Side-chain replacements in a nanobody against a Streptomyces peptidoglycan-binding domain

The site on this Streptomyces peptidoglycan-binding domain-containing protein poses a mixed chemical problem. Leucine and aromatic side chains lie among charged groups and polar loops, so a binder has to cover nonpolar surface without leaving buried polar atoms unpaired. All structures and effects on binding described here are computed estimates, and none is measured.

The target sequence is: MITRKRLALATATVALGSGLALGPAAGAFATAPQAAPARAAAEYSCANELYSGTAITKAGSPKKQVAEVQCLLKLFHGYSSLKADGLYGNKTHKAVYSFQKKKFPNKPSEWDGIVGKKTWAKLRAW

The starting binder, a 124-residue nanobody, is: QVQLQESGGGLVQAGGSLRLSCATSTHLSNIKAVAWFRQAPGKEREFVAVLKLKDGSTDYANSVKNRFTISRDNAKNTVYLQMNSLKPEDTAVYYCAAVELPDGGTITSLYFNWGQGTQVTVSS

Modelled complex:
Amino acid sequence: MITRKRLALATATVALGSGLALGPAAGAFATAPQAAPARAAAEYSCANELYSGTAITKAGSPKKQVAEVQCLLKLFHGYSSLKADGLYGNKTHKAVYSFQKKKFPNKPSEWDGIVGKKTWAKLRAW
Amino acid sequence: QVQLQESGGGLVQAGGSLRLSCATSTHLSNIKAVAWFRQAPGKEREFVAVLKLKDGSTDYANSVKNRFTISRDNAKNTVYLQMNSLKPEDTAVYYCAAVELPDGGTITSLYFNWGQGTQVTVSS
Repeated sequence: MITRKRLALATATVALGSGLALGPAAGAFATAPQAAPARAAAEYSCANELYSGTAITKAGSPKKQVAEVQCLLKLFHGYSSLKADGLYGNKTHKAVYSFQKKKFPNKPSEWDGIVGKKTWAKLRAW
Repeated sequence: QVQLQESGGGLVQAGGSLRLSCATSTHLSNIKAVAWFRQAPGKEREFVAVLKLKDGSTDYANSVKNRFTISRDNAKNTVYLQMNSLKPEDTAVYYCAAVELPDGGTITSLYFNWGQGTQVTVSS
């Protein structure tokens, strides 16, 4: 079976459903079973598209929306050490700021470390 | 939808080399990117390498930089992962994945089509 999206293995995210975690049934993150549930990495695999919209993405934004920014930066824009954890922290902010300087070199007003519509377009134009 | 078939997996001693192949069902000119992912037992699938077919640019996970090389053969519609200096930590099922170009060549969302995977086992 060929998927049309990056395959997500649900695992160690807080978005997993409950106690004894298993991988997800399909396209959703689920808790792992019976193992010690302290998942070492609450990180998305970047195997599936997590978000297709263009909503403003910054600190406090939904986890899948943030993770999509992180996955695009990591896979297609050279930020290979960035963790796709769905948390818009200082590392993600700095990566977006750096990306914006590259993509909008003469437009400092765009270098705010926040993903708006123009930055989404550049993230997806790789 | 493009179909992908991995091959070249197997058992190899630590320090050894292996080349994985990802044959595509369409010309590589119809493909925007090919990536390799891997999944070790009990772990999430993780990014390994990507080749962007428009400009030939590549990127790698930090854990494999300078040991793995992604490349292509357009005549064979095949993308390769050359894996050198293999370590037991590289033991995993390796998957290739592709993002096709849309009709009309417009910007696409991230849609991977996946192969079935090939096992790589690195013994100490």

Numbering is sequential along each chain and follows no antibody scheme. Each candidate is compared with the parent sequence, meaning the best design up to that point.

Were the binder to take on Lys32Tyr, the predicted result would be a loss of binding. Lys32, in CDR1, lies against the target's Trp126, whereas the tyrosine candidate cannot be placed reliably on the target. A flexible, cationic side chain may suit that indole better than a rigid ring does. The parent sequence stands.

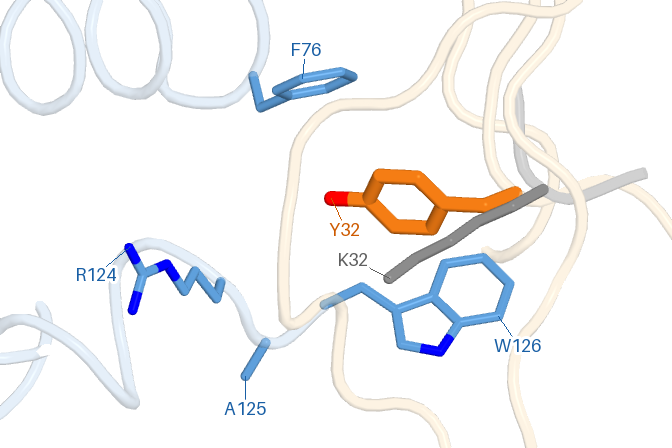
Lys32Tyr is shown near target Phe76, Arg124 and Trp126, with the old side chain gray, the new one orange and target residues blue. Dashes in these pictures mark polar contacts in a single prediction; the text follows the consensus of the predictions, so the two can differ.

Predicted affinity following Thr106Ile turns out higher. Neither side chain at this CDR3 position makes steady contact with the target, and the binder's Tyr111 loses a hydrogen bond to target Glu49, so the contacts do not explain the gain. Ile106 is carried forward.

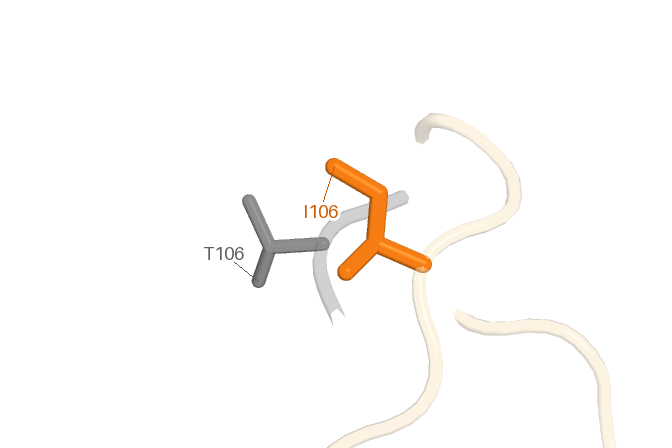
Thr106Ile is shown with no target residue close enough to draw.

Val50Ala is expected to make a much looser binder than the parent sequence. Val50, in CDR2, only grazes target Leu75 in the parent, yet the alanine candidate has no dependable binding position. The branched side chain may support neighbouring binder residues, although so light a contact leaves the cause uncertain. Valine stays.

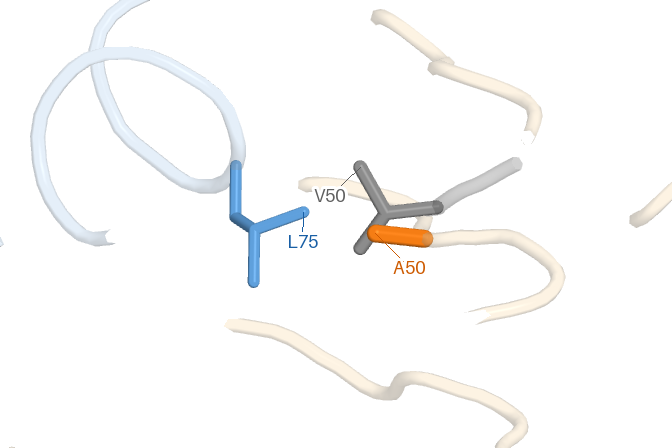
Val50Ala is shown beside target Leu75.

Modelled in complex with the target, the Lys52Phe candidate is seemingly a far weaker binder. Lys52, in CDR2, hydrogen-bonds to the backbone of target Phe76 and rests against Trp126. With phenylalanine, the arrangement of the complex becomes uncertain. The ring cannot donate a hydrogen bond, which probably accounts for part of the loss, and lysine is kept.

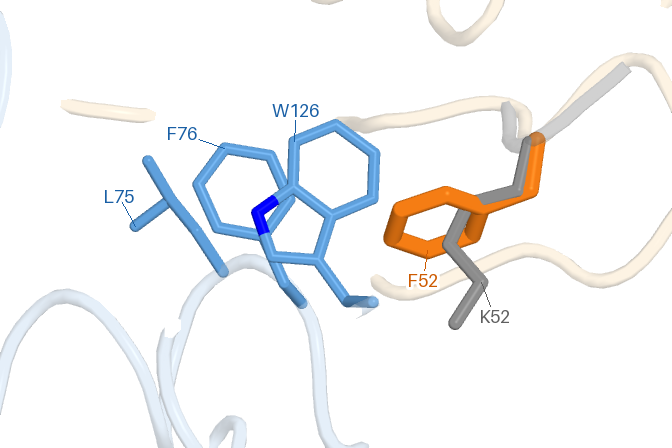
Lys52Phe is overlaid on the parent's pose, near target Leu75, Phe76 and Trp126.

Computed binding after Ile107Phe is worse than that of the parent sequence. Although Ile107, in CDR3, touches target Arg124 in the starting design, it has no persistent contact in the present parent, and phenylalanine gains none. The binder's Asp59 also leaves target Ser80. These changes offer no clear explanation, and the replacement is dropped.

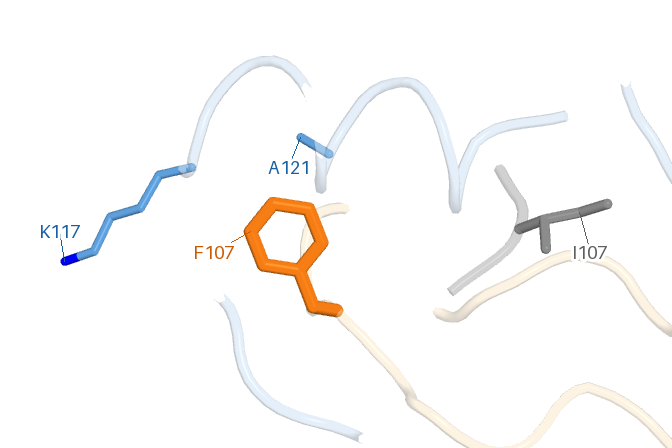
Ile107Phe is shown near target Lys117 and Ala121, with the parent overlaid on the new pose.

Introducing Tyr111Glu gives a predicted decline in binding. Tyr111, in CDR3, no longer contacts the target steadily in the parent sequence, but the glutamate candidate lacks a well-defined position on the target. Repulsion from target Glu49 and Glu68 is one possible cause, and lost aromatic support for the loop is another. Tyrosine remains.

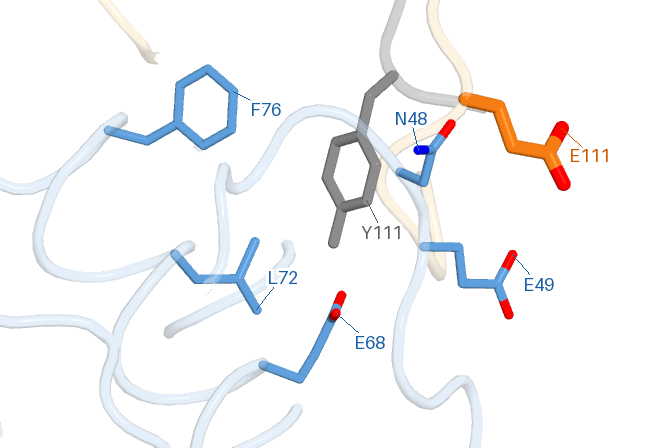
Tyr111Glu is shown with target Asn48, Glu49, Glu68, Leu72 and Phe76.

Were the binder to take on Asp59Tyr, the expected result would be a large improvement in binding. Asp59, in CDR2, touches target Ser80, whereas tyrosine lies across Phe76, His77 and Gly78. A broad, neutral ring plausibly covers this stretch at the end of a helix better than a short carboxylate can. Elsewhere, the binder's Leu110 gains contact with target Glu49, and its Arg45 loses a backbone hydrogen bond to target Ser45. Tyr59 joins Ile106 in the parent sequence.

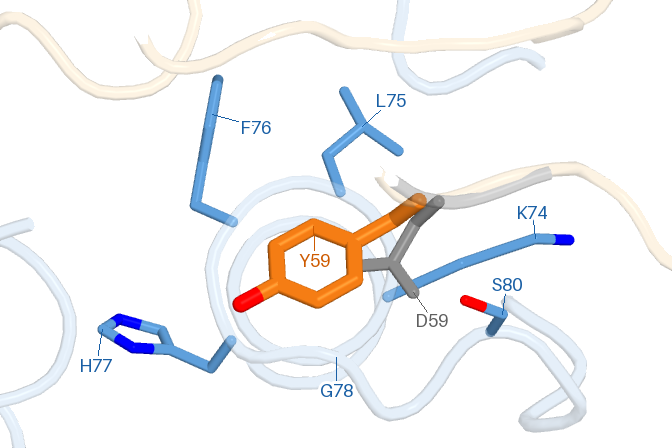
Asp59Tyr is shown with target Phe76, His77, Gly78 and Ser80.

Modelled affinity following Lys32Tyr, now on this updated parent, turns out much lower. The tyrosine touches target Phe76 as well as Trp126, and the binder's Leu101 also reaches Trp126. However, binder residues Ala33 and Lys52 lose contact with that tryptophan, and Leu110 leaves target Glu49. The ring appears to make its contacts at the expense of its neighbours, and it is not retained.

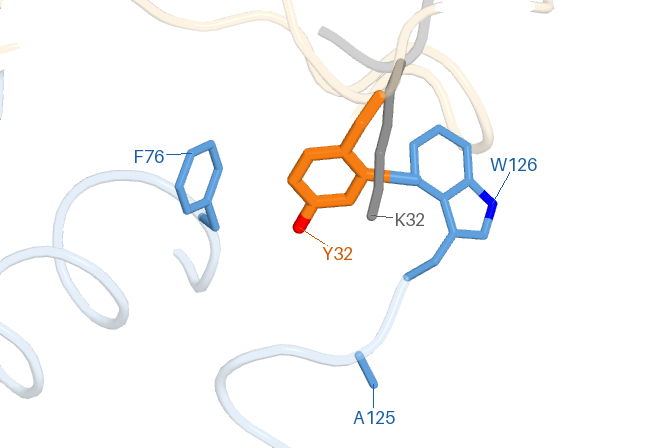
Lys32Tyr is shown beside target Phe76, Ala125 and Trp126.

Lys32Asp is predicted to make the binder far looser than the parent sequence. In place of the lysine contact with target Trp126, there is no trustworthy model of the complex. Aspartate is short and negatively charged, while tyrosine is bulky and neutral, so both results fit a preference for a slender cation next to the indole. Lys32 is kept.

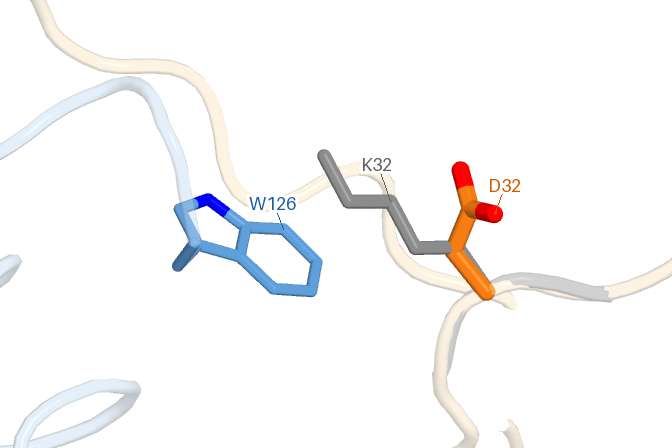
Lys32Asp is overlaid on the parent's pose, beside target Trp126.

In the modelled complex, the Tyr59Leu candidate appears to be a much weaker binder. Leucine touches target Leu75 and Gly78 but gives up the tyrosine's contacts with Phe76 and His77. Hydrophobicity alone therefore seems insufficient here, and the flat face and reach of the ring probably matter. The parent sequence is unchanged.

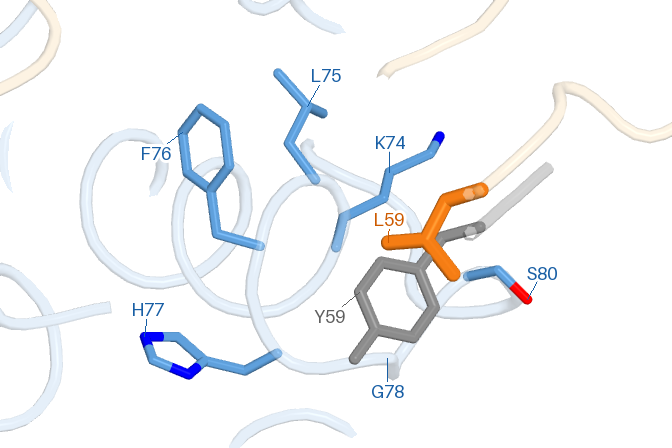
Tyr59Leu is shown with target Leu75, Phe76, His77 and Gly78.

Predicted binding after Leu110Tyr is far better than that of the parent sequence. Leu110, in CDR3, contacts target Glu49 and Phe76. Tyrosine keeps Phe76, trades Glu49 for Cys46, Asn48 and Leu72, and hydrogen-bonds to the Cys46 backbone. The binder's Ser109 also gains a backbone hydrogen bond to target Trp126. Tyrosine seems suited to this spot because its ring can meet the nonpolar helix face while its hydroxyl can pair with the adjoining loop. Tyr110 is carried forward.

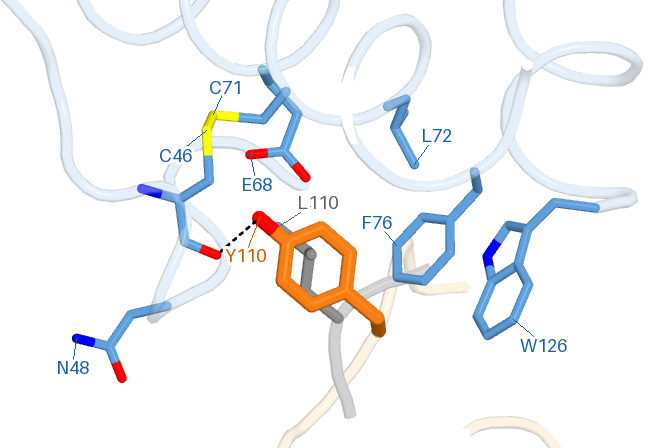
Leu110Tyr is shown with target Cys46, Asn48, Leu72 and Phe76.

Introducing Tyr110Gly brings a steep decline in computed binding. The tyrosine's packing and hydrogen bond disappear, leaving only a marginal contact with target Glu49. The binder's Ser109 loses its hydrogen bonds to target Glu68 and Trp126, and Lys52 stops packing against Phe76. A new contact between binder Tyr111 and Glu49 does not compensate. The tyrosine thus appears both to fill space and to steady the surrounding interface, and it stays.

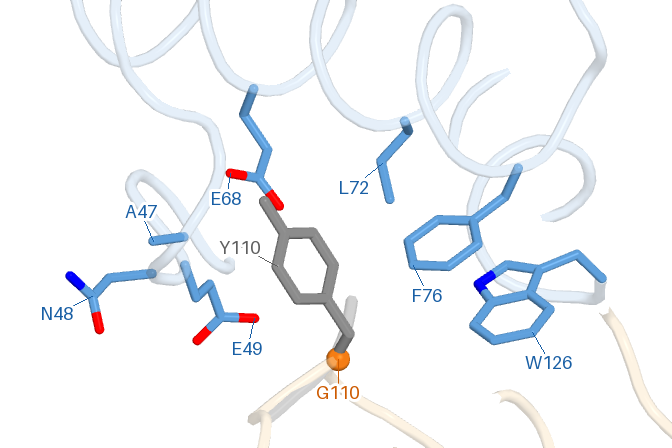
Tyr110Gly is shown with target Glu49, Glu68, Leu72 and Phe76.

Were the binder to take on Phe112Trp, the model would predict a loss of binding. Phe112, in CDR3, sits against target Ala47 and Leu75, and tryptophan keeps Ala47 but exchanges Leu75 for Phe76. The binder's Tyr110 loses its hydrogen bond to the Cys46 backbone and engages target Glu68, which Ser109 releases. Binder Tyr60 gains a backbone hydrogen bond to target Ser80. The larger ring may push CDR3 out of a better arrangement, and phenylalanine is retained.

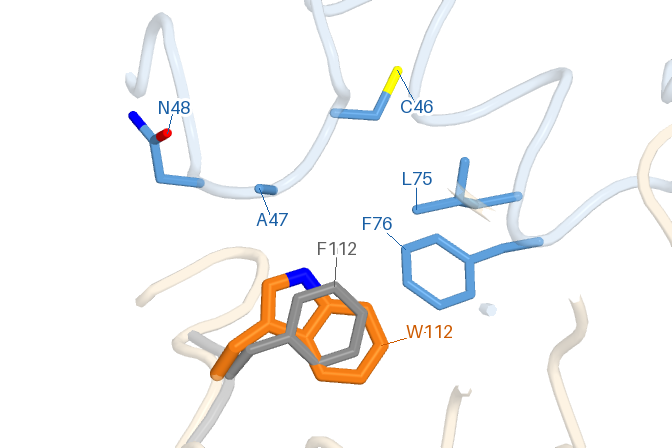
Phe112Trp is shown with target Ala47, Leu75 and Phe76.

Expected affinity following Tyr59Arg turns out far lower. Arginine keeps the contact with target Gly78 but loses Phe76 and His77. The binder's Lys52 also stops packing against Phe76, and its Asn62 loses a hydrogen bond to target Ser81. Length evidently does not substitute for the ring, consistent with the aspartate and leucine results. Tyr59 remains.

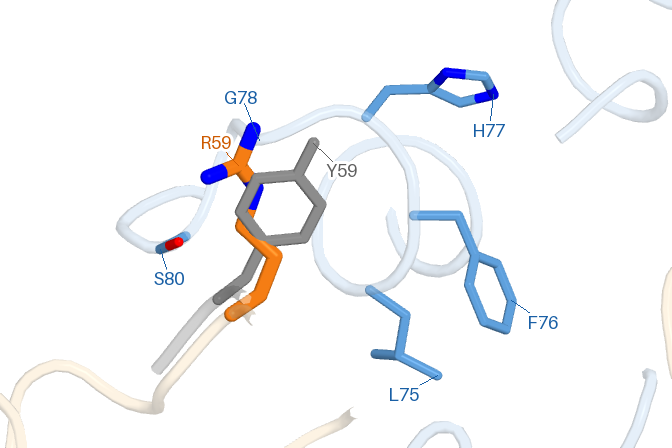
Tyr59Arg is shown with target Phe76, His77, Gly78 and Ser80.

Val99Leu is predicted to make the binder looser than the parent sequence. Both side chains at this CDR3 position touch target Trp126, but with leucine the binder's Ser109 loses its hydrogen bonds to Glu68 and Trp126. The longer side chain may shift the tryptophan or the loop enough to break them. Valine is kept.

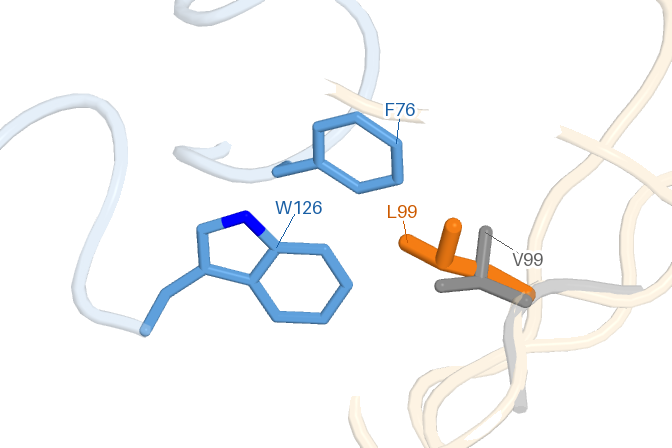
Val99Leu is shown near target Phe76 and Trp126, with the parent overlaid on the new pose.

The best design overall carries Asp59Tyr + Thr106Ile + Leu110Tyr. It is predicted to bind far better than the starting nanobody, and its interface is modelled with confidence.

Its sequence is: QVQLQESGGGLVQAGGSLRLSCATSTHLSNIKAVAWFRQAPGKEREFVAVLKLKDGSTYYANSVKNRFTISRDNAKNTVYLQMNSLKPEDTAVYYCAAVELPDGGIITSYYFNWGQGTQVTVSS

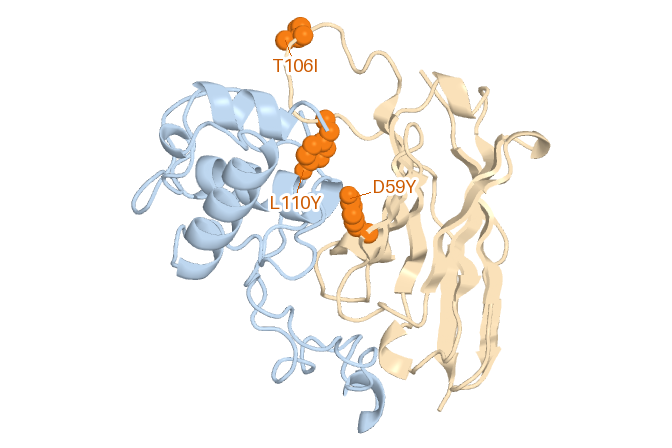
The final complex is shown with the target pale blue, the binder pale orange and the side chains at positions 59, 106 and 110 as orange spheres.

For this target, the predictions favor a binder that surrounds Phe76 and Trp126 with well-fitted side chains and pairs with the backbone nearby. The largest gains come from tyrosine at binder position 59, covering target Phe76 through Gly78, and at position 110, bridging Leu72 and Phe76 to the Cys46 loop. Target Trp126 is best met by lysines at binder positions 32 and 52, the latter also bonding to the Phe76 backbone, and by the compact Val99. Binder Val50 and Phe112 complete the nonpolar contact around target Phe76 and Leu75, while Ser109 supplies hydrogen bonds to Glu49, Glu68, Arg124 and Trp126. Ile106 is favored for reasons that remain unclear.

The predictions disfavor replacing either lysine with a ring, placing an acid at binder position 32 or 111, and giving up the tyrosine at 59 or 110. They also disfavor shrinking Val50 or enlarging Val99, Ile107 or Phe112. Among these candidates, added aromatic bulk helps only where it gains target surface while leaving most neighbouring contacts intact.